The target is an acylphosphatase from Methanomicrobiales, and the site is one of its helices together with a neighbouring loop and strand.

Target sequence: MKTVEIKITGRVQGIGMRNCIRHLAGKLNIRGEVMNLPDGAVRIVATLDPILLDKFISTIYGCPRALIKDIETAEIQTRSFREFSILKTDD

Starting minibinder, 64 residues: MKKEKTLKISKKRVERLRKKFGVSKSQAQAIIHVARRNGEFESKEEFEQFLEQNARTIKKLLFN

Predicted starting complex, target first:
């Protein structure tokens, strides 16, 4: 298991993106969290089997209404999560 | 933590994949993302050749 930080840029807030991502993570049994960032991006922290990373990202590109400019990934120090949750922010 | 350099997912590159391989816009974006993550390229021409040679395989891996 590895923990990755995923940053999604583009027209990605205010369109149900976080709910889409939570649903996709649930389909793949991926645990972690997703939040809106102040700069308009969406950030995911996910703990997953590395084999699943490309599949997870590929399904994110399919989220409806999103106009994704880019997705960046970076491995970070491993974290444990009990579920995949949406972190509340003051959008 | 290290961040990898990325090649742009340009509209031209997406449209070329859509036409040649019969994939959707989102599928083309996913294929390009996976291709650039799984190789290192010295030029745009090298990346384009890799994409041409491997797009069908990447599509099957991602979407069956």
């Amino acid at each position: 298991m590895k923990t990755v930080e995923i940053k999604i840029t583009g027209r990605v807030q205010g369109i149900g993106m976080r709910n889409c991502i939570r649903h996709l993570a649930g389909k793949l049994n991926i645990r972690g969290e997703v939040m809106n960032l102040p700069d308009g991006a969406v950030r995911i922290v996910a703990t997953l089997d590395p084999i699943l990373l490309d599949k997870f990202i590929s399904t994110i590109y399919g989220c409806p209404r999103a106009l994704i400019k880019d997705i960046e990934t970076a491995e970070i120090q491993t974290r444990s999560f009990r579920e995949f949750s949406i972190l509340k922010t003051d959008d | 933590m290290k961040k990898e350099k990325t090649l742009k997912i340009s509209k031209k590159r997406v449209e070329r994949l859509r036409k040649k391989f019969g994939v959707s816009k989102s599928q083309a974006q996913a294929i390009i993302h996976v291709a650039r993550r799984n190789g290192e390229f010295e030029s745009k021409e090298e990346f384009e050749q890799f994409l041409e040679q491997n797009a069908r395989t990447i599509k099957k891996l991602l979407f069956n």

The target helix presents Asp54, Lys55, Ile57, Ser58, Thr59, Tyr61 and Gly62. The starting design, our first running best, meets it with its second and third helices. All structures and outcomes here are computed, so experiments might tell a different story.

Q: Up, down, or flat: predicted binding after Ala30→Gly/His33→Tyr?

A: Down. In the binder's second helix, Ala30 rests on target Ser58, and His33 on target Ile57, Tyr61 and Ile71. The variant cannot be placed reliably on the target, and neither replacement can be blamed alone. The starting design stays.

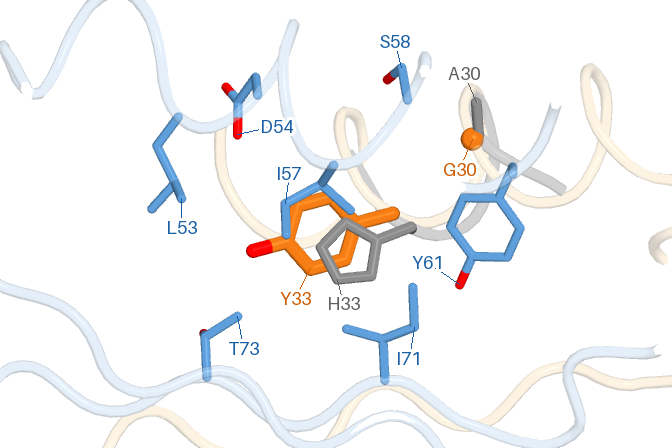
Ala30→Gly/His33→Tyr near target Ile57, Ser58 and Tyr61, with old side chains gray, new ones orange and target residues blue. These views use one predicted model apiece and draw its polar contacts as dashes; only those that persist from model to model count as bonds in the text.

Q: Evaluate Ser26→Gly: better binder, worse binder, or equivalent?

A: A worse binder, by prediction, so it is dropped. Ser26, also in the second helix, lies against target Tyr61, and with glycine no dependable arrangement emerges. In this sequence context, losing that small contact or loosening the helix may be costly.

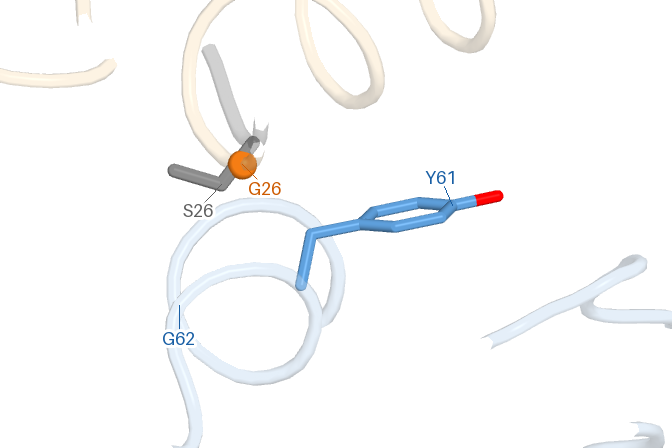
Ser26→Gly beside target Tyr61 and Gly62.

Q: Does Gln27→Glu/Ala30→Gly/Val34→Phe make the binder–target association less stable?

A: No, the modelled association becomes more stable, and this is the new running best. Phe34 covers target Asp54 as valine did, Gly30 only grazes target Ser58 and Tyr61, and position 27 has no lasting contact either way. Binder His33 trades packing on target Ile71 for a hydrogen bond to its backbone, while binder Leu62 loses a backbone hydrogen bond to target Lys55. A larger side chain one turn from a smaller one may improve the fit, but no single replacement can be credited.

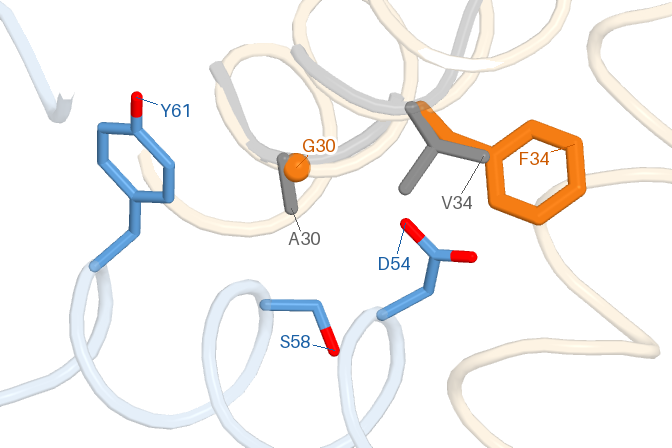
Ala30→Gly/Val34→Phe with target Asp54, Ser58 and Tyr61.

Q: Is binding lost with Phe34→Val/Leu62→Ile/Phe63→Tyr?

A: Yes, predicted binding declines sharply, and the running best stands. Phe34 touches target Asp54, while in the third helix Leu62 touches target Asp54 and Ser58, and Phe63 touches Ser58. Altering all three leaves no convincing complex, perhaps because this patch depends on side-chain shape as well as hydrophobicity.

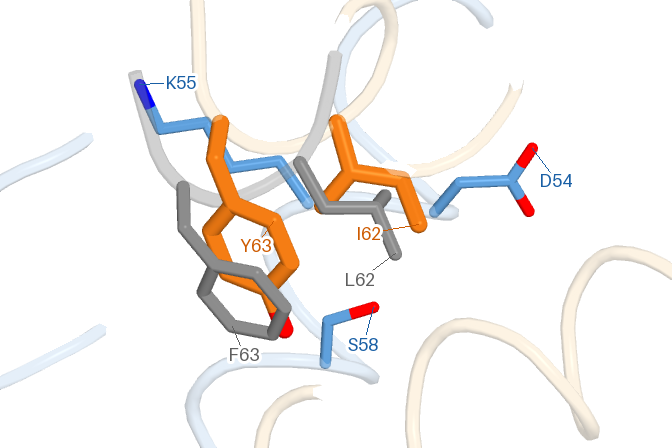
Leu62→Ile/Phe63→Tyr with target Asp54, Lys55 and Ser58.

Q: Is Arg36→Glu likely to be harmful to binding?

A: Yes, it is predicted to be very harmful and is not kept. Arg36, in the second helix, forms a salt bridge with target Asp70. The variant finds no settled position, plausibly because glutamate turns that attraction into repulsion. A charge reversal does not show whether the bridge itself is needed.

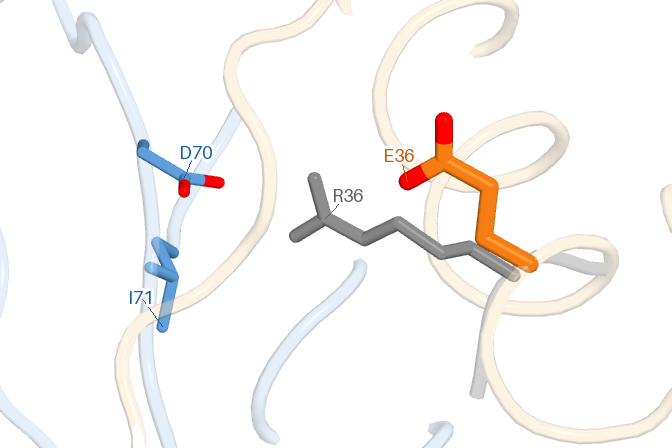
Arg36→Glu laid onto the earlier design's pose, near target Asp70 and Ile71.

Q: What does Ser26→Gly, made on the present running best, do to the strength of the complex?

A: It strengthens the modelled complex and is carried forward. Where serine leaned on target Tyr61, glycine just brushes Tyr61 and Gly62, and the binder shifts. Its His33 gains contact with target Ser58, and its Phe34 with Lys55 and Ser58. It gives up His33's hydrogen bond to target Ile71, Arg36's salt bridge and Leu62's contact with target Asp54. The same replacement hurt earlier, so its value seems to depend on the intervening changes at binder positions 27, 30 and 34.

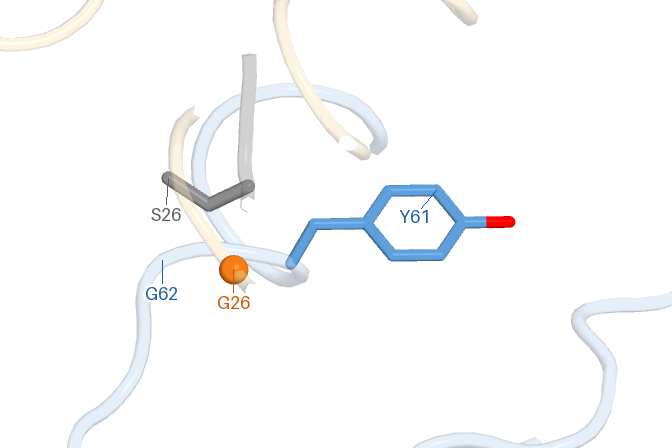
Ser26→Gly with target Tyr61 and Gly62.

Q: Up, down, or flat: predicted binding after Gly30→Ile/Phe34→Glu/Leu61→Glu?

A: Far down, and none is kept. Gly30's backbone hydrogen-bonds to target Ser58, Phe34 spans target Asp54, Lys55 and Ser58, and third-helix Leu61 skims Lys55. The variant has no trustworthy placement. Isoleucine may crowd the close approach, and Glu34 may repel target Asp54, though these effects are not separated.

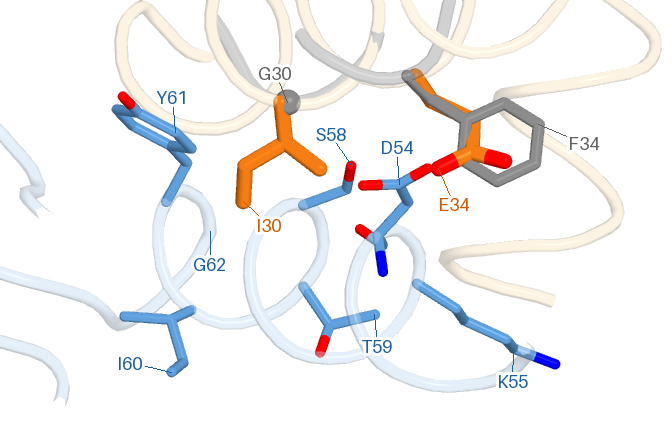
Gly30→Ile/Phe34→Glu laid onto the earlier design's pose, with target Asp54, Lys55, Ser58 and Tyr61.

Q: Evaluate Gln29→Val/Leu61→Met/Leu62→Asn: better binder, worse binder, or equivalent?

A: A far worse binder, as computed, so the running best holds. Second-helix Gln29 lies on target Tyr61, Leu62 covers target Lys55, Ser58 and Thr59, and Leu61 is peripheral. No clear binding mode survives. Shortening position 29 and making position 62 polar could each remove useful packing.

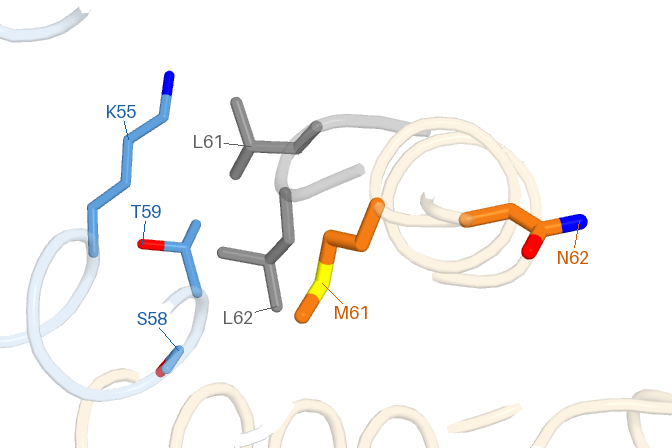
Leu61→Met/Leu62→Asn laid onto the earlier design's pose, with target Lys55, Ser58 and Thr59.

Q: Does Leu61→Gln make the association less stable?

A: No, predicted stability is about the same. Leucine and glutamine both make only glancing contact with target Lys55, which suggests that this edge position contributes little. The running best keeps leucine.

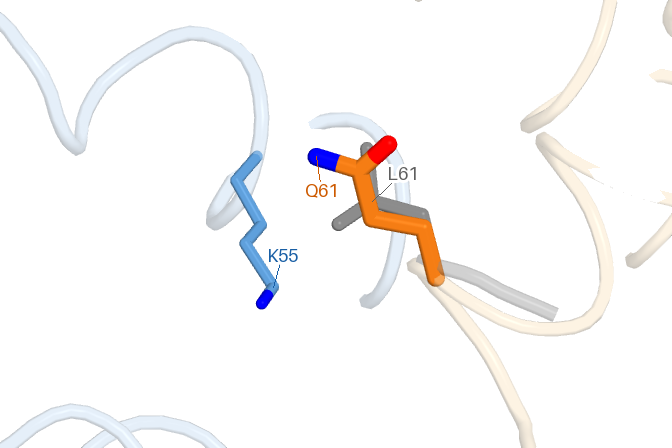
Leu61→Gln beside target Lys55.

Q: Is binding lost with Gly30→Pro?

A: Yes, computed binding falls steeply, and glycine stays. Gly30 sits near enough to target Ser58 for a backbone hydrogen bond, whereas the proline variant cannot be positioned with confidence. Proline adds bulk and lacks the amide hydrogen a helix uses, so it probably disturbs both the helix and its approach.

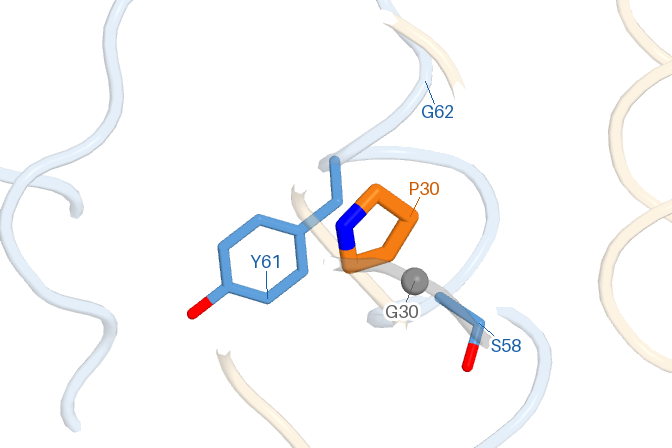
Gly30→Pro near target Ser58, Tyr61 and Gly62.

Q: Is Ile9→Val likely to be harmful to binding?

A: Yes, the expected harm is large, so isoleucine remains. Ile9 reaches from a binder loop to target Tyr61. Valine, just one carbon smaller, holds no consistent contact, suggesting that reach to this ring matters.

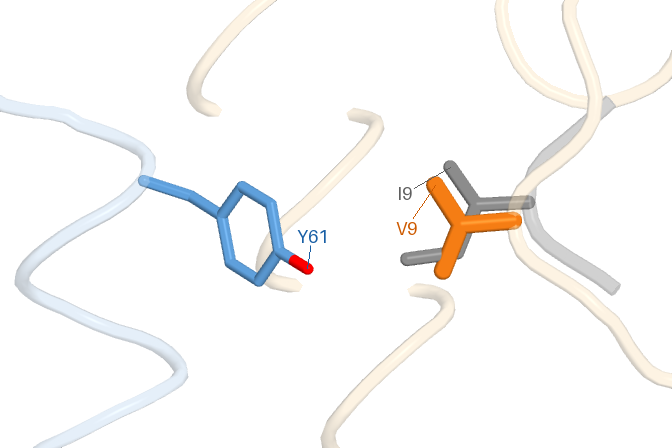
Ile9→Val beside target Tyr61.

Q: What does His33→Tyr do to the strength of the complex?

A: It strengthens the predicted complex and joins the running best. Histidine contacts target Ile57, Ser58 and Tyr61, and tyrosine settles on Ile57 and Tyr61. It gains no new partner, but its larger ring may suit these hydrophobic surfaces. Its earlier poor showing came alongside Ala30→Gly in the starting design, so context probably matters here too.

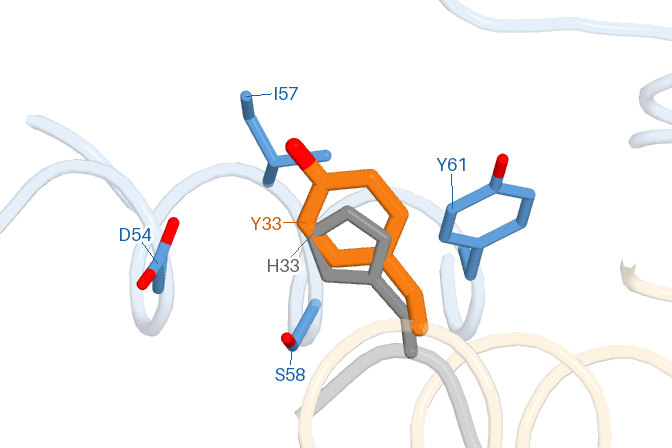
His33→Tyr with target Asp54, Ile57, Ser58 and Tyr61.

Q: Up, down, or flat: predicted binding after Phe34→Ser/Gln49→Ser?

A: Far down, and the variant is set aside. Phe34's packing across target Asp54, Lys55 and Ser58 shrinks to a faint touch on Ser58. The binder moves, and its Leu62 leaves target Lys55. New contacts from binder Thr6 to target Ile71 and binder Tyr33 to target Asp54 do not compensate. Third-helix position 49 has no regular partner before or after, so the lost ring is the likelier cause, though it is not isolated.

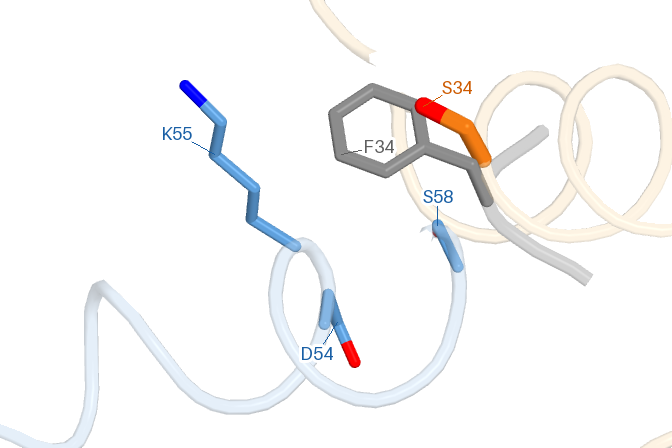
Phe34→Ser with target Asp54, Lys55 and Ser58.

Q: Evaluate Lys8→Arg/Arg36→Ser: better binder, worse binder, or equivalent?

A: A better binder, by prediction, and it becomes the running best. Neither loop position 8 nor helix position 36 steadily touches the target before or after, Arg36 having already lost its salt bridge. The contacts do not explain this gain.

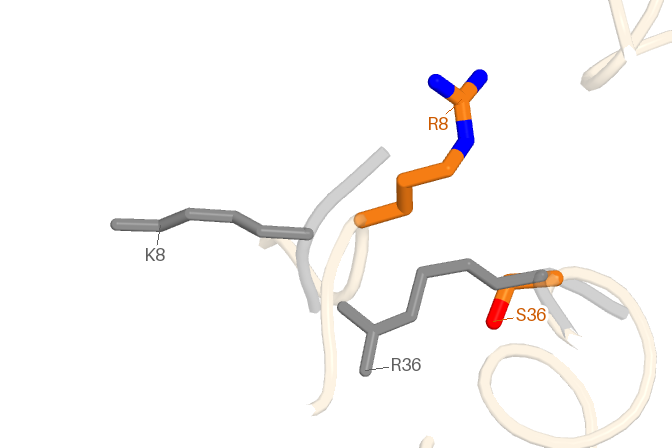
Lys8→Arg/Arg36→Ser, with no target residue close enough to be drawn.

Q: Does Gln29→Ile/Leu62→Thr make the association less stable?

A: Yes, the modelled association becomes much less stable, so neither is kept. Ile29 retains glutamine's contact with target Tyr61. Leu62's packing on target Lys55, Ser58 and Thr59, however, gives way to light touches on Leu24, Thr59 and Gly62. The binder shifts, and its Phe63 comes off target Thr59. This points toward the smaller, polar threonine, without clearing isoleucine.

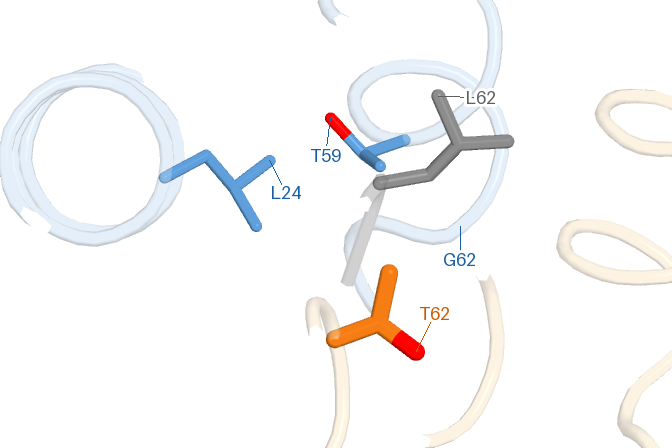
Leu62→Thr with the old binder laid onto the new pose, near target Leu24, Thr59 and Gly62.

Q: Is binding lost with Lys3→Arg/Phe63→Gln?

A: Yes, predicted binding declines, and the running best is unchanged. In the binder's first strand, Lys3 forms a salt bridge with target Glu72, while arginine pairs with target Glu5 instead. Phe63 rests on target Thr59 and Gly62, but glutamine only grazes target Lys27. Either change could outweigh the contacts gained, namely binder Lys5 against target Asp70 and a backbone hydrogen bond from binder Gly30 to target Ser58.

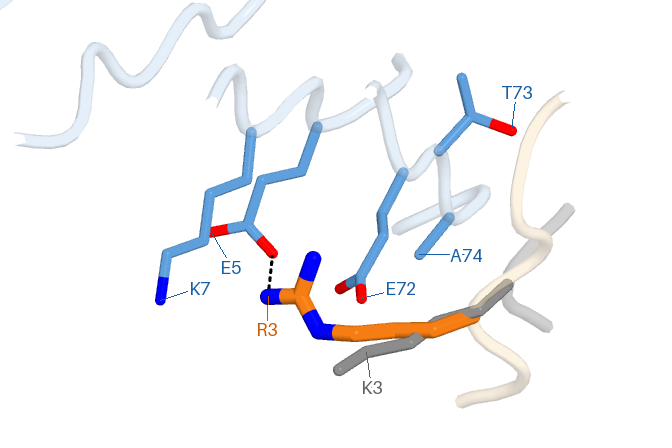
Lys3→Arg near target Glu5 and Glu72.

The best design overall carries Lys8→Arg/Ser26→Gly/Gln27→Glu/Ala30→Gly/His33→Tyr/Val34→Phe/Arg36→Ser. It is predicted to bind far better than the start, with a confidently modelled interface.

Final sequence: MKKEKTLRISKKRVERLRKKFGVSKGEAQGIIYFASRNGEFESKEEFEQFLEQNARTIKKLLFN

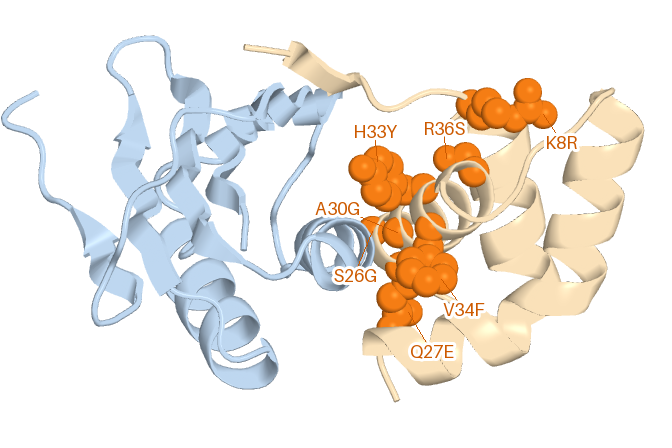
The final complex, with the target pale blue, the binder pale orange and side chains that differ from the start as orange spheres.

Against this target, the predictions favor large aromatic and aliphatic side chains along the helix from Asp54 to Gly62. Binder Tyr33 covers target Ile57, Ser58 and Tyr61, with binder Ile9 and Gln29 also meeting Tyr61. Binder Phe34 covers target Asp54, Lys55 and Ser58, and binder Leu62 and Phe63 extend the packing to Thr59 and Gly62. Positive side chains add salt bridges, from binder Arg37 to target Asp54 and binder Lys3 to target Glu72, though neither is tested alone.

The predictions also favor glycine at binder positions 26 and 30, at least alongside Glu27 and Phe34, and they tolerate glutamine at 61. They argue against proline at 30, shortening Ile9, and an acidic residue facing target Asp70. Less directly, since the evidence comes from combined replacements, they disfavor bulk at binder position 30 and small or polar side chains at 34, 62 and 63.